Scientist: The feature that stands out on this target is a tryptophan, set in a loop with a second tryptophan right after it. The target is a peptidase inhibitor family I36 protein from Nocardiopsis, and the binder is an antibody Fv. What are the sequences?

Colleague: Here they are, with each chain numbered straight along from its first residue.

Target: MSEVMRAAALTLGSAVLATALTSPPAHAQEPAAVEAAACSFYANSPYKSASKTVAARAGSSGCPNNWSFDVYLESSRWWGWARDSHVRWVGSSSRTLSAGCAGTHDHRLRIIGNNGAWTSGKTSSTVTLTC

Starting binder, VH and VL: VH: QVQLQQSGAELVKPGASVKLSCKASGYTFTGHKMYWVKQRPGQGLEWIGEIKPSTGNTNFNEKFKSKATLTVDKSSSTAYMQLSSLTSEDSAVYYCTRSGRSLYWGQGTLVTVSA VL: DIQMTQSPASLSVSVGETVTITCRASENILNDLAWYQQKQGKSPQLLVYAASNLADGVPSRFSGSGSGTQYSLKINSLQSEDFGSYYCQHYDGLSWTFGGGTKLEIK

Backbone model:
């Protein structure tokens, strides 16, 4: 197998979607220190999808079925980060997580990939949302 | 070991001001918010406000917004609360407490307002 | 603002009994509910956070449960050191709200 297949799908920084989903993508991709045909994954910053609902999108691409991904939509509390929603998948997929929200908290999305040999994770930008 | 050491008991007259201290040790002071809580004798707990030591930013219970002033001294890892225009309603034990899953409380400072 | 209604206000029980204390929030607080113990003359100590997570060093005879607006603290097989006052608490990101407290006394 080529070294490219073992390259961690670790990307520094988040892809920031600057506008509504109907806008053309204009965000520059972070330089791919581990890019090529390798497995890659992302976690986008959360947003309010409704008055009492927070949502965020994560995905994996080019990932063989020995990769598993755990994604957590989290909100900050005085005691730490609450895990408000969780999904898990194998290989390549993309999912939108959602959870109910209340009060004013920081929110983030975390994705953790594991292929048996490697564990690698990414955390979105943190956003403050009032529900 | 995390410790929050509060200043000693105060006996003060109505109308005066008092400044209480809470000295932190055993952790990175600027990494955690500090909260202040009031407890009158035989009564429950009442939140006064909070301060983020890294920025000095505060939030208050509206009831205490004109009564309490919260500050920090980062160089000494000490949080302060000043209570102004004291009345008998301000006689209480005052606690400082730090954020985190291993929540730590100071030992409390008794303030007695007596004419 | 969110109100926290705690019950009972006091309870007289014997060592070895099982105790349940309840806390009702005026609106859905999404499991962000903590429980504290305060022994007489001492500062409060955290027992439970996020409705059901035990704080470090808390004996397993304590458990928290609930969701939405209804929450409970349960103490199985009460020990003599468990007597004191208990408080629920919520933090909405801007302010803390405490329940009125439950005084647990030895019968």
């Amino acid at each position: 197998m080529s070294e490219v297949m073992r390259a961690a799908a670790l990307t520094l920084g988040s892809a920031v979607l600057a506008t509504a989903l109907t806008s053309p993508p204009a965000h520059a991709q972070e330089p791919a220190a581990v890019e090529a045909a390798a497995c890659s994954f992302y976690a986008n910053s959360p947003y309010k999808s409704a008055s009492k609902t927070v949502a965020a999108r994560a995905g994996s691409s080019g990932c063989p079925n020995n990769w598993s991904f755990d994604v957590y939509l989290e909100s900050s509390r005085w005691w730490g980060w609450a895990r408000d929603s969780h999904v898990r998948w194998v290989g390549s997929s993309s999912r939108t997580l959602s959870a109910g929200c209340a009060g004013t908290h920081d929110h983030r999305l975390r994705i953790i990939g594991n292929n048996g040999a490697w564990t690698s994770g990414k955390t979105s930008s943190t956003v403050t949302l009032t529900c | 070991q995390v410790q929050l050491q509060q200043s000693g008991a105060e006996l003060v007259k109505p109308g005066a001001s008092v400044k209480l201290s809470c000295k932190a040790s055993g952790y990175t002071f600027t990494g955690h918010k500090m909260y202040w809580v009031k407890q009158r004798p035989g009564q429950g707990l009442e939140w006064i406000g909070e301060i983020k030591p890294s920025t000095g930013n505060t939030n208050f219970n509206e009831k205490f917004k004109s009564k309490a002033t919260l500050t920090v001294d980062k160089s000494s890892s000490t949080a302060y609360m000043q209570l102004s225009s004291l009345t008998s309603e301000d006689s209480a034990v005052y606690y400082c407490t730090r954020s985190g899953r291993s929540l730590y409380w100071g030992q409390g400072t008794l303030v007695t307002v007596s004419a | 603002d969110i109100q926290m209604t705690q019950s009972p206000a006091s309870l007289s029980v014997s060592v070895g009994e099982t105790v349940t204390i309840t806390c009702r929030a005026s609106e859905n607080i999404l499991n962000d509910l903590a429980w504290y113990q305060q022994k007489q003359g001492k500062s409060p100590q955290l027992l439970v956070y996020a409705a059901s997570n035990l704080a470090d060093g808390v004996p397993s005879r304590f458990s928290g449960s609930g969701s939405g607006t209804q929450y409970s603290l349960k103490i199985n097989s009460l020990q003599s050191e468990d007597f004191g006052s208990y408080y629920c608490q919520h933090y909405d990101g801007l302010s803390w709200t405490f329940g009125g407290g439950t005084k647990l006394e030895i019968k």

The tryptophan you mean is target W78, and its neighbor is W79. Everything here, structures and binding outcomes alike, is computed rather than measured, so experiments could disagree.

Scientist: What surrounds W78, and how does the starting binder meet it?

Colleague: Strand residues R77, T104 and H105 and loop residues C101 and A102 lie close by. In the starting model, W78 meets side chains from both chains, including VH S99 and L103 and VL A34, L46, Y49 and Y91. VL D32 forms a salt bridge with target R77, VL L30 sits against C101 and A102, and VL L94 rests on T104.

Scientist: Start with CDR-L3, where VL Y91 lies against W78. Would it be possible for you to tell me how binding shifts, if at all, with the VL Y91→W variant?

Colleague: It shifts upward, according to the predictions, so this variant becomes the parent sequence. Y91 contacts W78 alone, while W91 reaches R77, W78 and H105. The likely reason is tryptophan's larger aromatic surface. An H-bond between VL D32 and target W79 is lost along the way, yet the variant still comes out ahead.

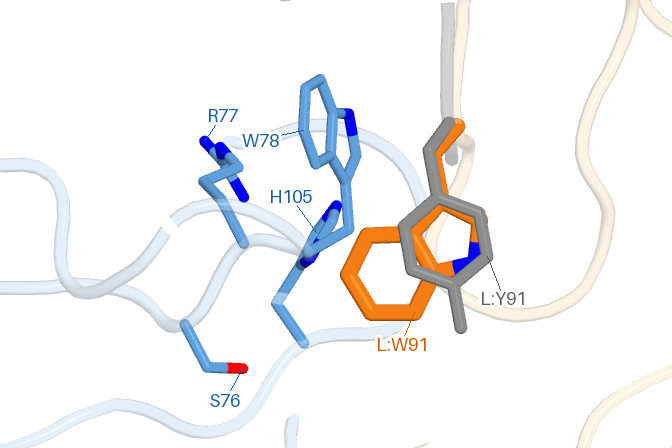
Close-up of VL Y91→W, with the old side chain in gray, the new one in orange and target residues S76, R77, W78 and H105 in blue. Each close-up shows one of several predicted models, with close polar atoms joined by dashes; the text goes by what most predictions agree on, which may be fewer bonds.

Scientist: Next, three substitutions together: one in CDR-H3, one in CDR-L1 and one in CDR-L3. Would VH S99→Y / VL A34→S / VL L94→D hurt how this binder sticks to the target?

Colleague: Yes, it's predicted to hurt, and the parent sequence stays. Y99 does lie against W78, which S99 only grazes in the parent. But S34 loses most of A34's contact with W78, and D94 gives up L94's hold on T104. VH G100 also loses a backbone H-bond with W78, while D32 regains its H-bond with W79. Swapping a greasy leucine for a charged aspartate may be part of the cost, but the three changes can't be separated.

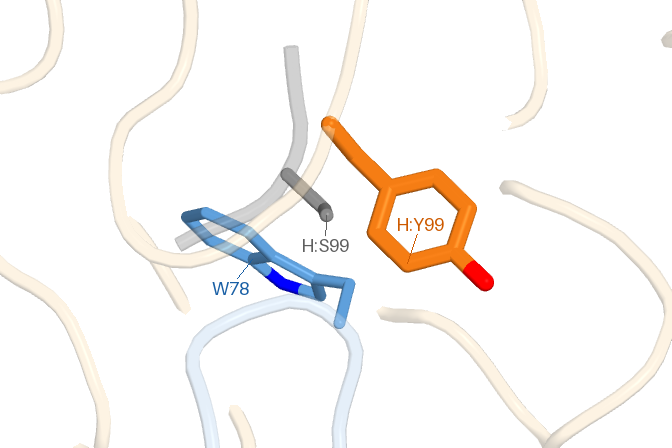
Close-up of VH S99→Y, with target residue W78 drawn.

Scientist: Real talk, is VH S99→I on its own bad news for binding?

Colleague: No, good news: predicted binding rises, and I99 joins the parent sequence. Where S99 has only slight contact with W78, I99 rests firmly against it. Isoleucine is larger and more hydrophobic than serine, which probably suits a tryptophan surface. There are trades elsewhere: D32 gains its H-bond with W79, while the G100 backbone H-bond with W78 and A34's packing against W78 both go.

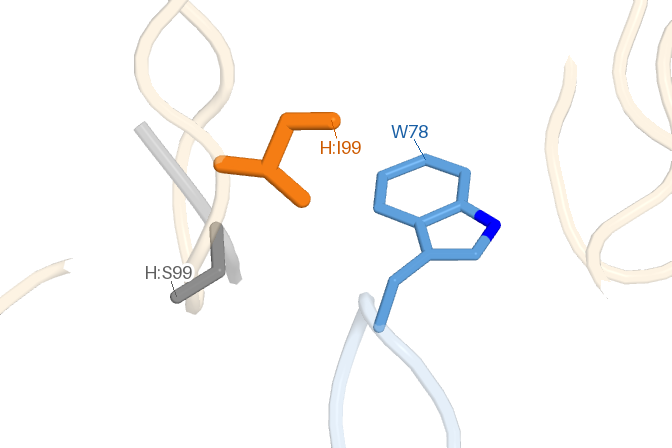
Close-up of VH S99→I, with target residue W78 drawn.

Scientist: Back to VL W91, which now spans R77, W78 and H105. Would it be possible for you to tell me how binding shifts, if at all, with the VL W91→P variant?

Colleague: It shifts sharply downward in the predictions, and the parent sequence is unchanged. With P91 the model can't place the binder reliably, so there are no new contacts to interpret. Proline is small and not aromatic, so it presumably can't replace what tryptophan offers those three residues.

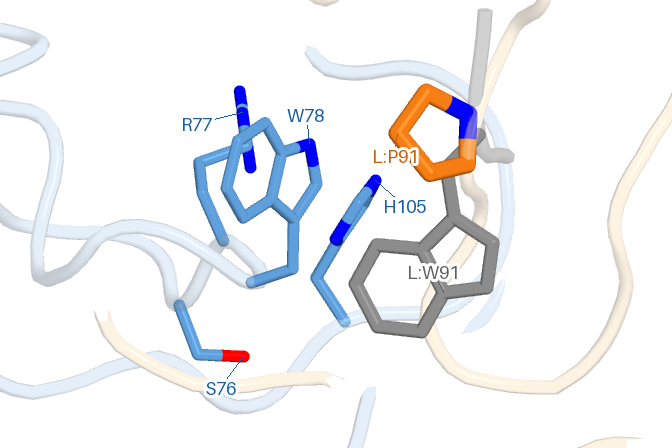
Close-up of VL W91→P, with target residues S76, R77, W78 and H105 drawn.

Scientist: Now two neighbors in CDR-H3 and a glycine in CDR-L3 that lightly touches T104 and H105. Would VH I99→L / VH G100→E / VL G93→A hurt how this binder sticks to the target?

Colleague: Yes, it's predicted to hurt badly, so the parent sequence stays. In the parent, I99 lies against W78 and G100 brushes both tryptophans. The variant has no trustworthy placement, so its contacts can't be read. The charge brought by E100 beside two tryptophans is a plausible problem, but nothing here separates it from the other two changes.

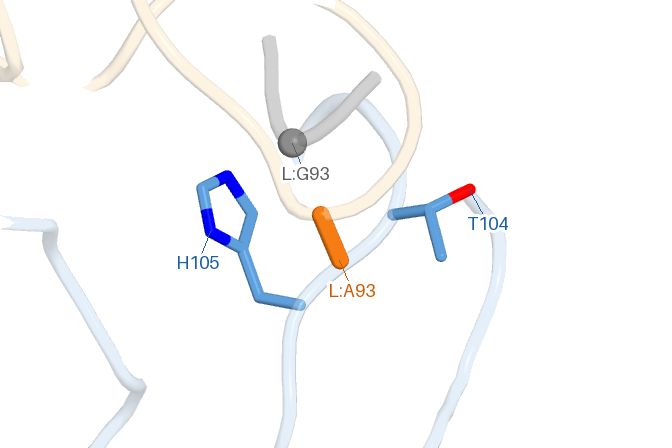
Close-up of VL G93→A, with target residues T104 and H105 drawn.

Scientist: VL Y49 is a framework residue lying against both W78 and W79. Real talk, is VL Y49→F bad news for binding?

Colleague: No, it's neutral news: the predicted ranking is about the same, and the parent sequence keeps Y49. F49 lies against the same two tryptophans. The substitution removes only a hydroxyl and leaves the aromatic ring, so the ring is probably what counts here.

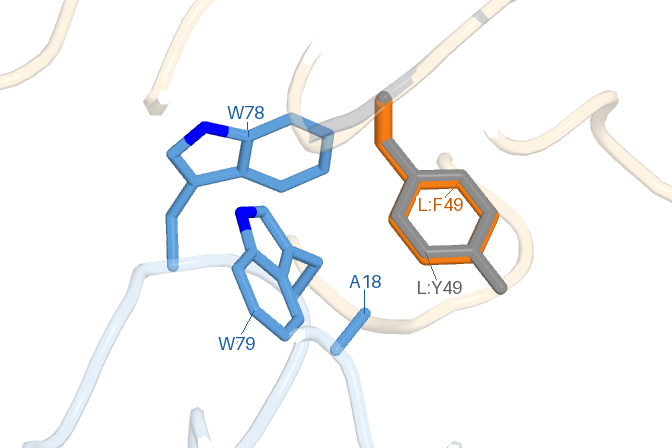
Close-up of VL Y49→F, the old binder laid onto the new pose, with target residues A18, W78 and W79 drawn.

Scientist: Would it be possible for you to tell me how binding shifts, if at all, with the VH I99→Q variant?

Colleague: It shifts downward, by prediction, and I99 stays in the parent sequence. Q99 keeps only a faint contact with W78, where I99 had a firm one. Glutamine is long enough but polar, which suggests that this spot favors a hydrophobic side chain over mere length.

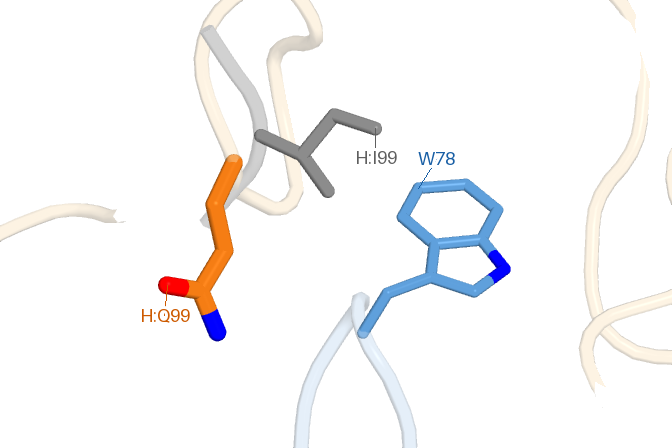
Close-up of VH I99→Q, with target residue W78 drawn.

Scientist: Another triple, then. It includes VL D92, whose backbone H-bonds with T104, and VL W96, which lies against W78. Would VH I99→K / VL D92→Q / VL W96→V hurt how this binder sticks to the target?

Colleague: Yes, it's predicted to hurt a great deal, and the parent sequence holds. Again the model finds no dependable placement. Two hydrophobic partners of W78 change at once, one to a charged lysine and the other to a much smaller valine, which may explain the drop. How much each substitution contributes is unknown.

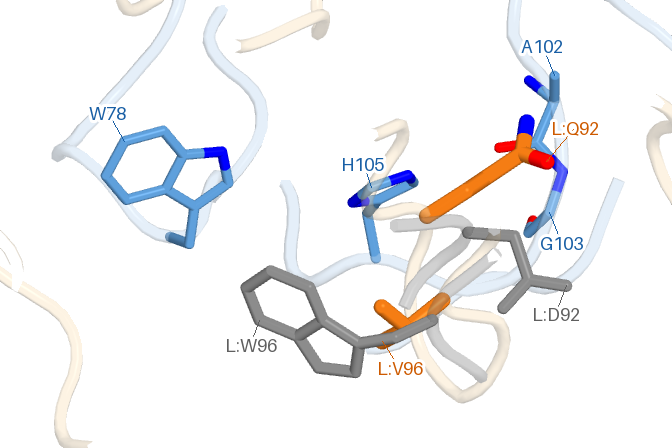
Close-up of VL D92→Q and VL W96→V, with target residues W78, A102, G103 and H105 drawn.

Scientist: Three more in CDR-H3. In the current parent, G100 only brushes the tryptophans, while R101 and L103 have no steady target contact. Real talk, is VH G100→F / VH R101→K / VH L103→V bad news for binding?

Colleague: No, good news: predicted binding rises, and all three join the parent sequence. K101 now makes a backbone H-bond with W78, and V103 lies against W78. F100 itself only skims W78. D32 loses its packing on R77 and its H-bond with W79, but keeps the salt bridge with R77. The new W78 contacts probably help, though the gain belongs to the trio and can't be assigned to any one member.

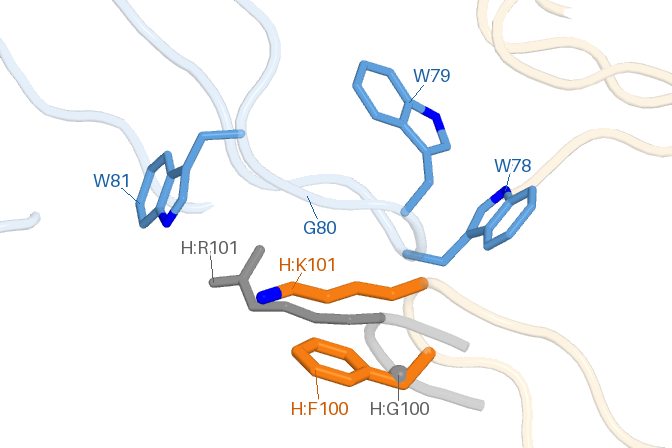
Close-up of VH R101→K and VH G100→F, with target residues W78, W79, G80 and W81 drawn.

Scientist: Would it be possible for you to tell me how binding shifts, if at all, with the VL W91→A variant?

Colleague: It shifts steeply downward in the predictions, so W91 remains in the parent sequence. A91 keeps only a light touch on W78 and loses R77 and H105. Alanine is simply too small to cover what the tryptophan covers, which is the likely reason.

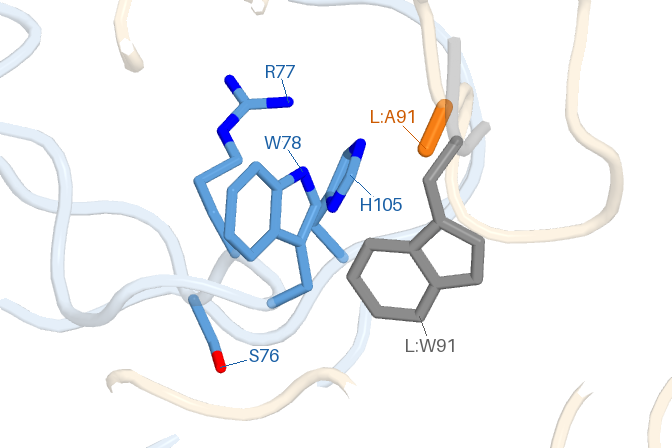
Close-up of VL W91→A, with target residues S76, R77, W78 and H105 drawn.

Scientist: Would VH F100→Y / VL D32→L / VL G93→S hurt how this binder sticks to the target?

Colleague: Yes, a large loss is predicted, and the parent sequence stands. The variant has no reliable placement. In the parent, D32 holds R77 through a salt bridge, and leucine has no charge to do that. That is a reasonable suspect, but the other two substitutions could contribute.

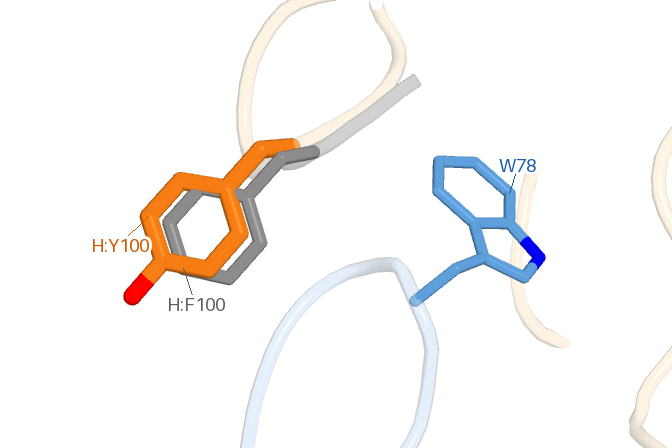
Close-up of VH F100→Y, the variant laid onto the earlier design's pose, with target residue W78 drawn.

Scientist: VL A50, in CDR-L2, sits against W79. Real talk, is VL A50→S bad news for binding?

Colleague: Yes, predicted binding suffers, and A50 stays in the parent sequence. The contacts don't explain why: S50 still sits against W79, and D32 even regains packing on R77.

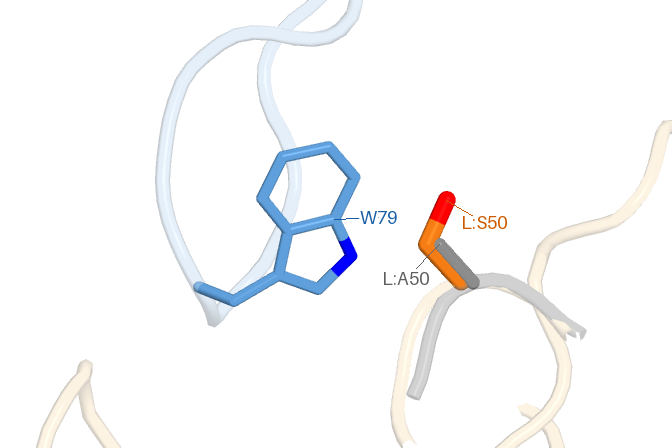
Close-up of VL A50→S, with target residue W79 drawn.

Scientist: Would it be possible for you to tell me how binding shifts, if at all, with VH I99→S, the starting residue put back into the current parent?

Colleague: It shifts far downward, the predictions say, and the parent sequence keeps I99. S99 still lies against W78, but the K101 backbone H-bond with W78 disappears. Serine is also smaller and more polar than isoleucine, so it probably offers W78 a poorer surface.

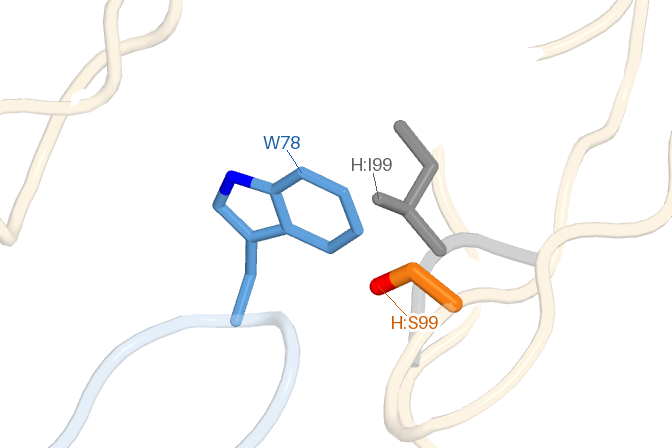
Close-up of VH I99→S, with target residue W78 drawn.

Scientist: VL L94 rests on T104. Would VL L94→F hurt how this binder sticks to the target?

Colleague: Yes, it's predicted to hurt, so L94 stays in the parent sequence. F94 rests on T104 just as leucine does, so the listed contacts give no reason for the loss.

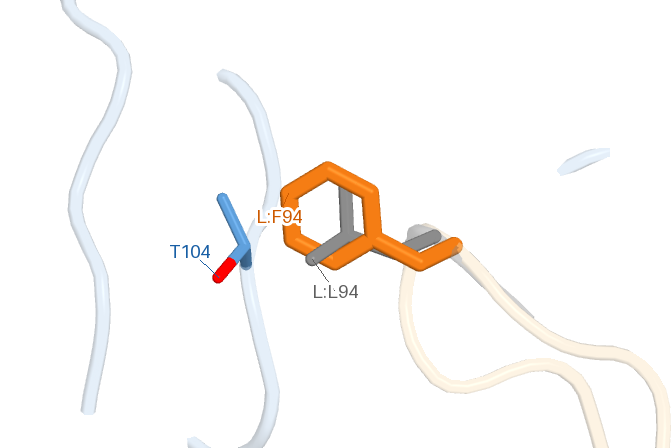
Close-up of VL L94→F, with target residue T104 drawn.

Scientist: VL L30, in CDR-L1, covers C101 and A102. Real talk, is VL L30→G bad news for binding?

Colleague: Yes, predicted binding suffers heavily, and the parent sequence is unchanged. G30 has no steady contact with the target. Glycine lacks a side chain, so the hydrophobic cover over C101 and A102 is gone, which likely accounts for the drop.

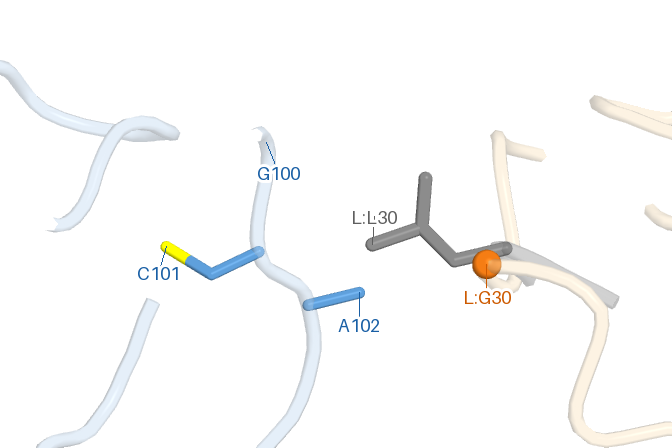
Close-up of VL L30→G, with target residues G100, C101 and A102 drawn.

Scientist: Would it be possible for you to tell me how binding shifts, if at all, with the VL W96→Y variant?

Colleague: It shifts downward in the predictions, and W96 remains in the parent sequence. Y96 keeps only marginal contact with W78. VH F100 moves into fuller contact with W78, but that doesn't make up the difference. Tyrosine's smaller, more polar side chain may be the reason.

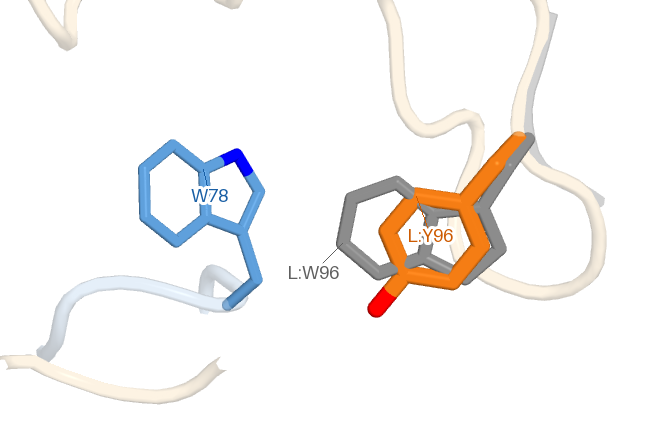
Close-up of VL W96→Y, with target residue W78 drawn.

Scientist: Would VL D32→H hurt how this binder sticks to the target?

Colleague: Yes, it's predicted to hurt severely, and the parent sequence stays as it is. H32 still packs against R77 and H-bonds to it, but the salt bridge is gone. Histidine carries no negative charge to pair with arginine, which is probably what matters.

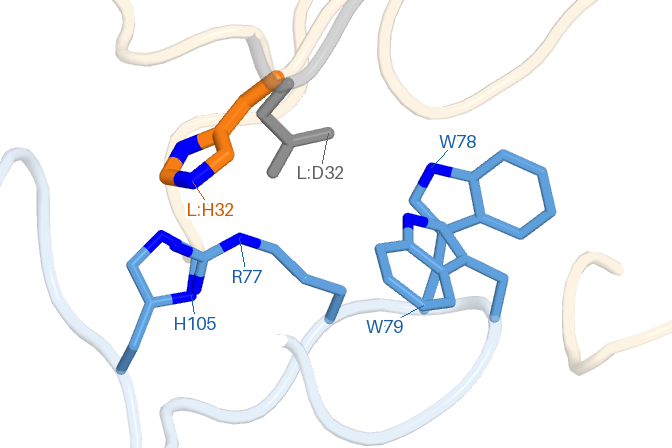
Close-up of VL D32→H, with target residues R77, W78, W79 and H105 drawn.

Scientist: So which design finishes on top?

Colleague: The parent sequence that came out of the VH G100→F / R101→K / L103→V variant. It also carries VH S99→I and VL Y91→W, and it is predicted to bind far better than the starting binder. Confidence in its modelled interface is only moderate.

Final binder, VH and VL: VH: QVQLQQSGAELVKPGASVKLSCKASGYTFTGHKMYWVKQRPGQGLEWIGEIKPSTGNTNFNEKFKSKATLTVDKSSSTAYMQLSSLTSEDSAVYYCTRIFKSVYWGQGTLVTVSA VL: DIQMTQSPASLSVSVGETVTITCRASENILNDLAWYQQKQGKSPQLLVYAASNLADGVPSRFSGSGSGTQYSLKINSLQSEDFGSYYCQHWDGLSWTFGGGTKLEIK

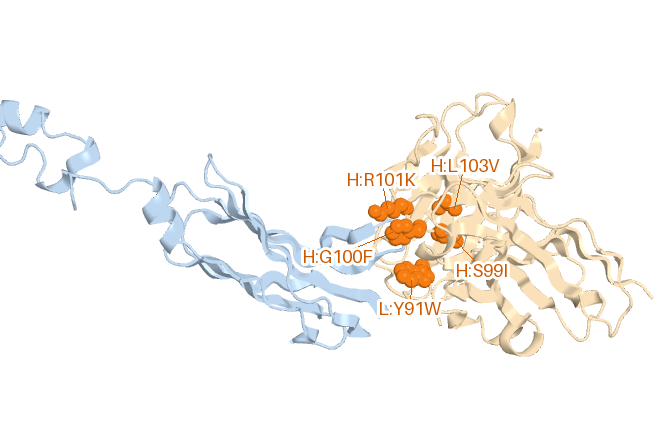
The whole final complex, with the target in pale blue, the binder in pale orange and the side chains that differ from the start as orange spheres.

Scientist: What does this target want from a binder, then?

Colleague: Above all, the predictions favor surrounding target W78 with hydrophobic and aromatic side chains from both chains. VL 91 wants a tryptophan: it outranks tyrosine, and alanine and proline both cost a great deal. VL 96 also favors tryptophan over tyrosine; valine fared badly there, but only alongside other changes. VH 99 favors isoleucine over serine and glutamine. Tyrosine, leucine and lysine were tried there only in combinations that lost, so their own effects stay open.

At VL 49 an aromatic ring seems to be enough, with or without the hydroxyl. VL 30 needs a real side chain over C101 and A102; leucine serves, and glycine does not. VL 32 should keep its negative charge facing R77, since histidine loses heavily even while still touching that arginine.

Two positions call for caution. VL 50 favors alanine over serine, and VL 94 favors leucine over phenylalanine, though contacts explain neither. The F100, K101 and V103 set in VH is best kept together, because its members were never tested apart. What to avoid, on these predictions, is shrinking the side chains around W78, making VH 99 polar, or removing the charge that answers R77.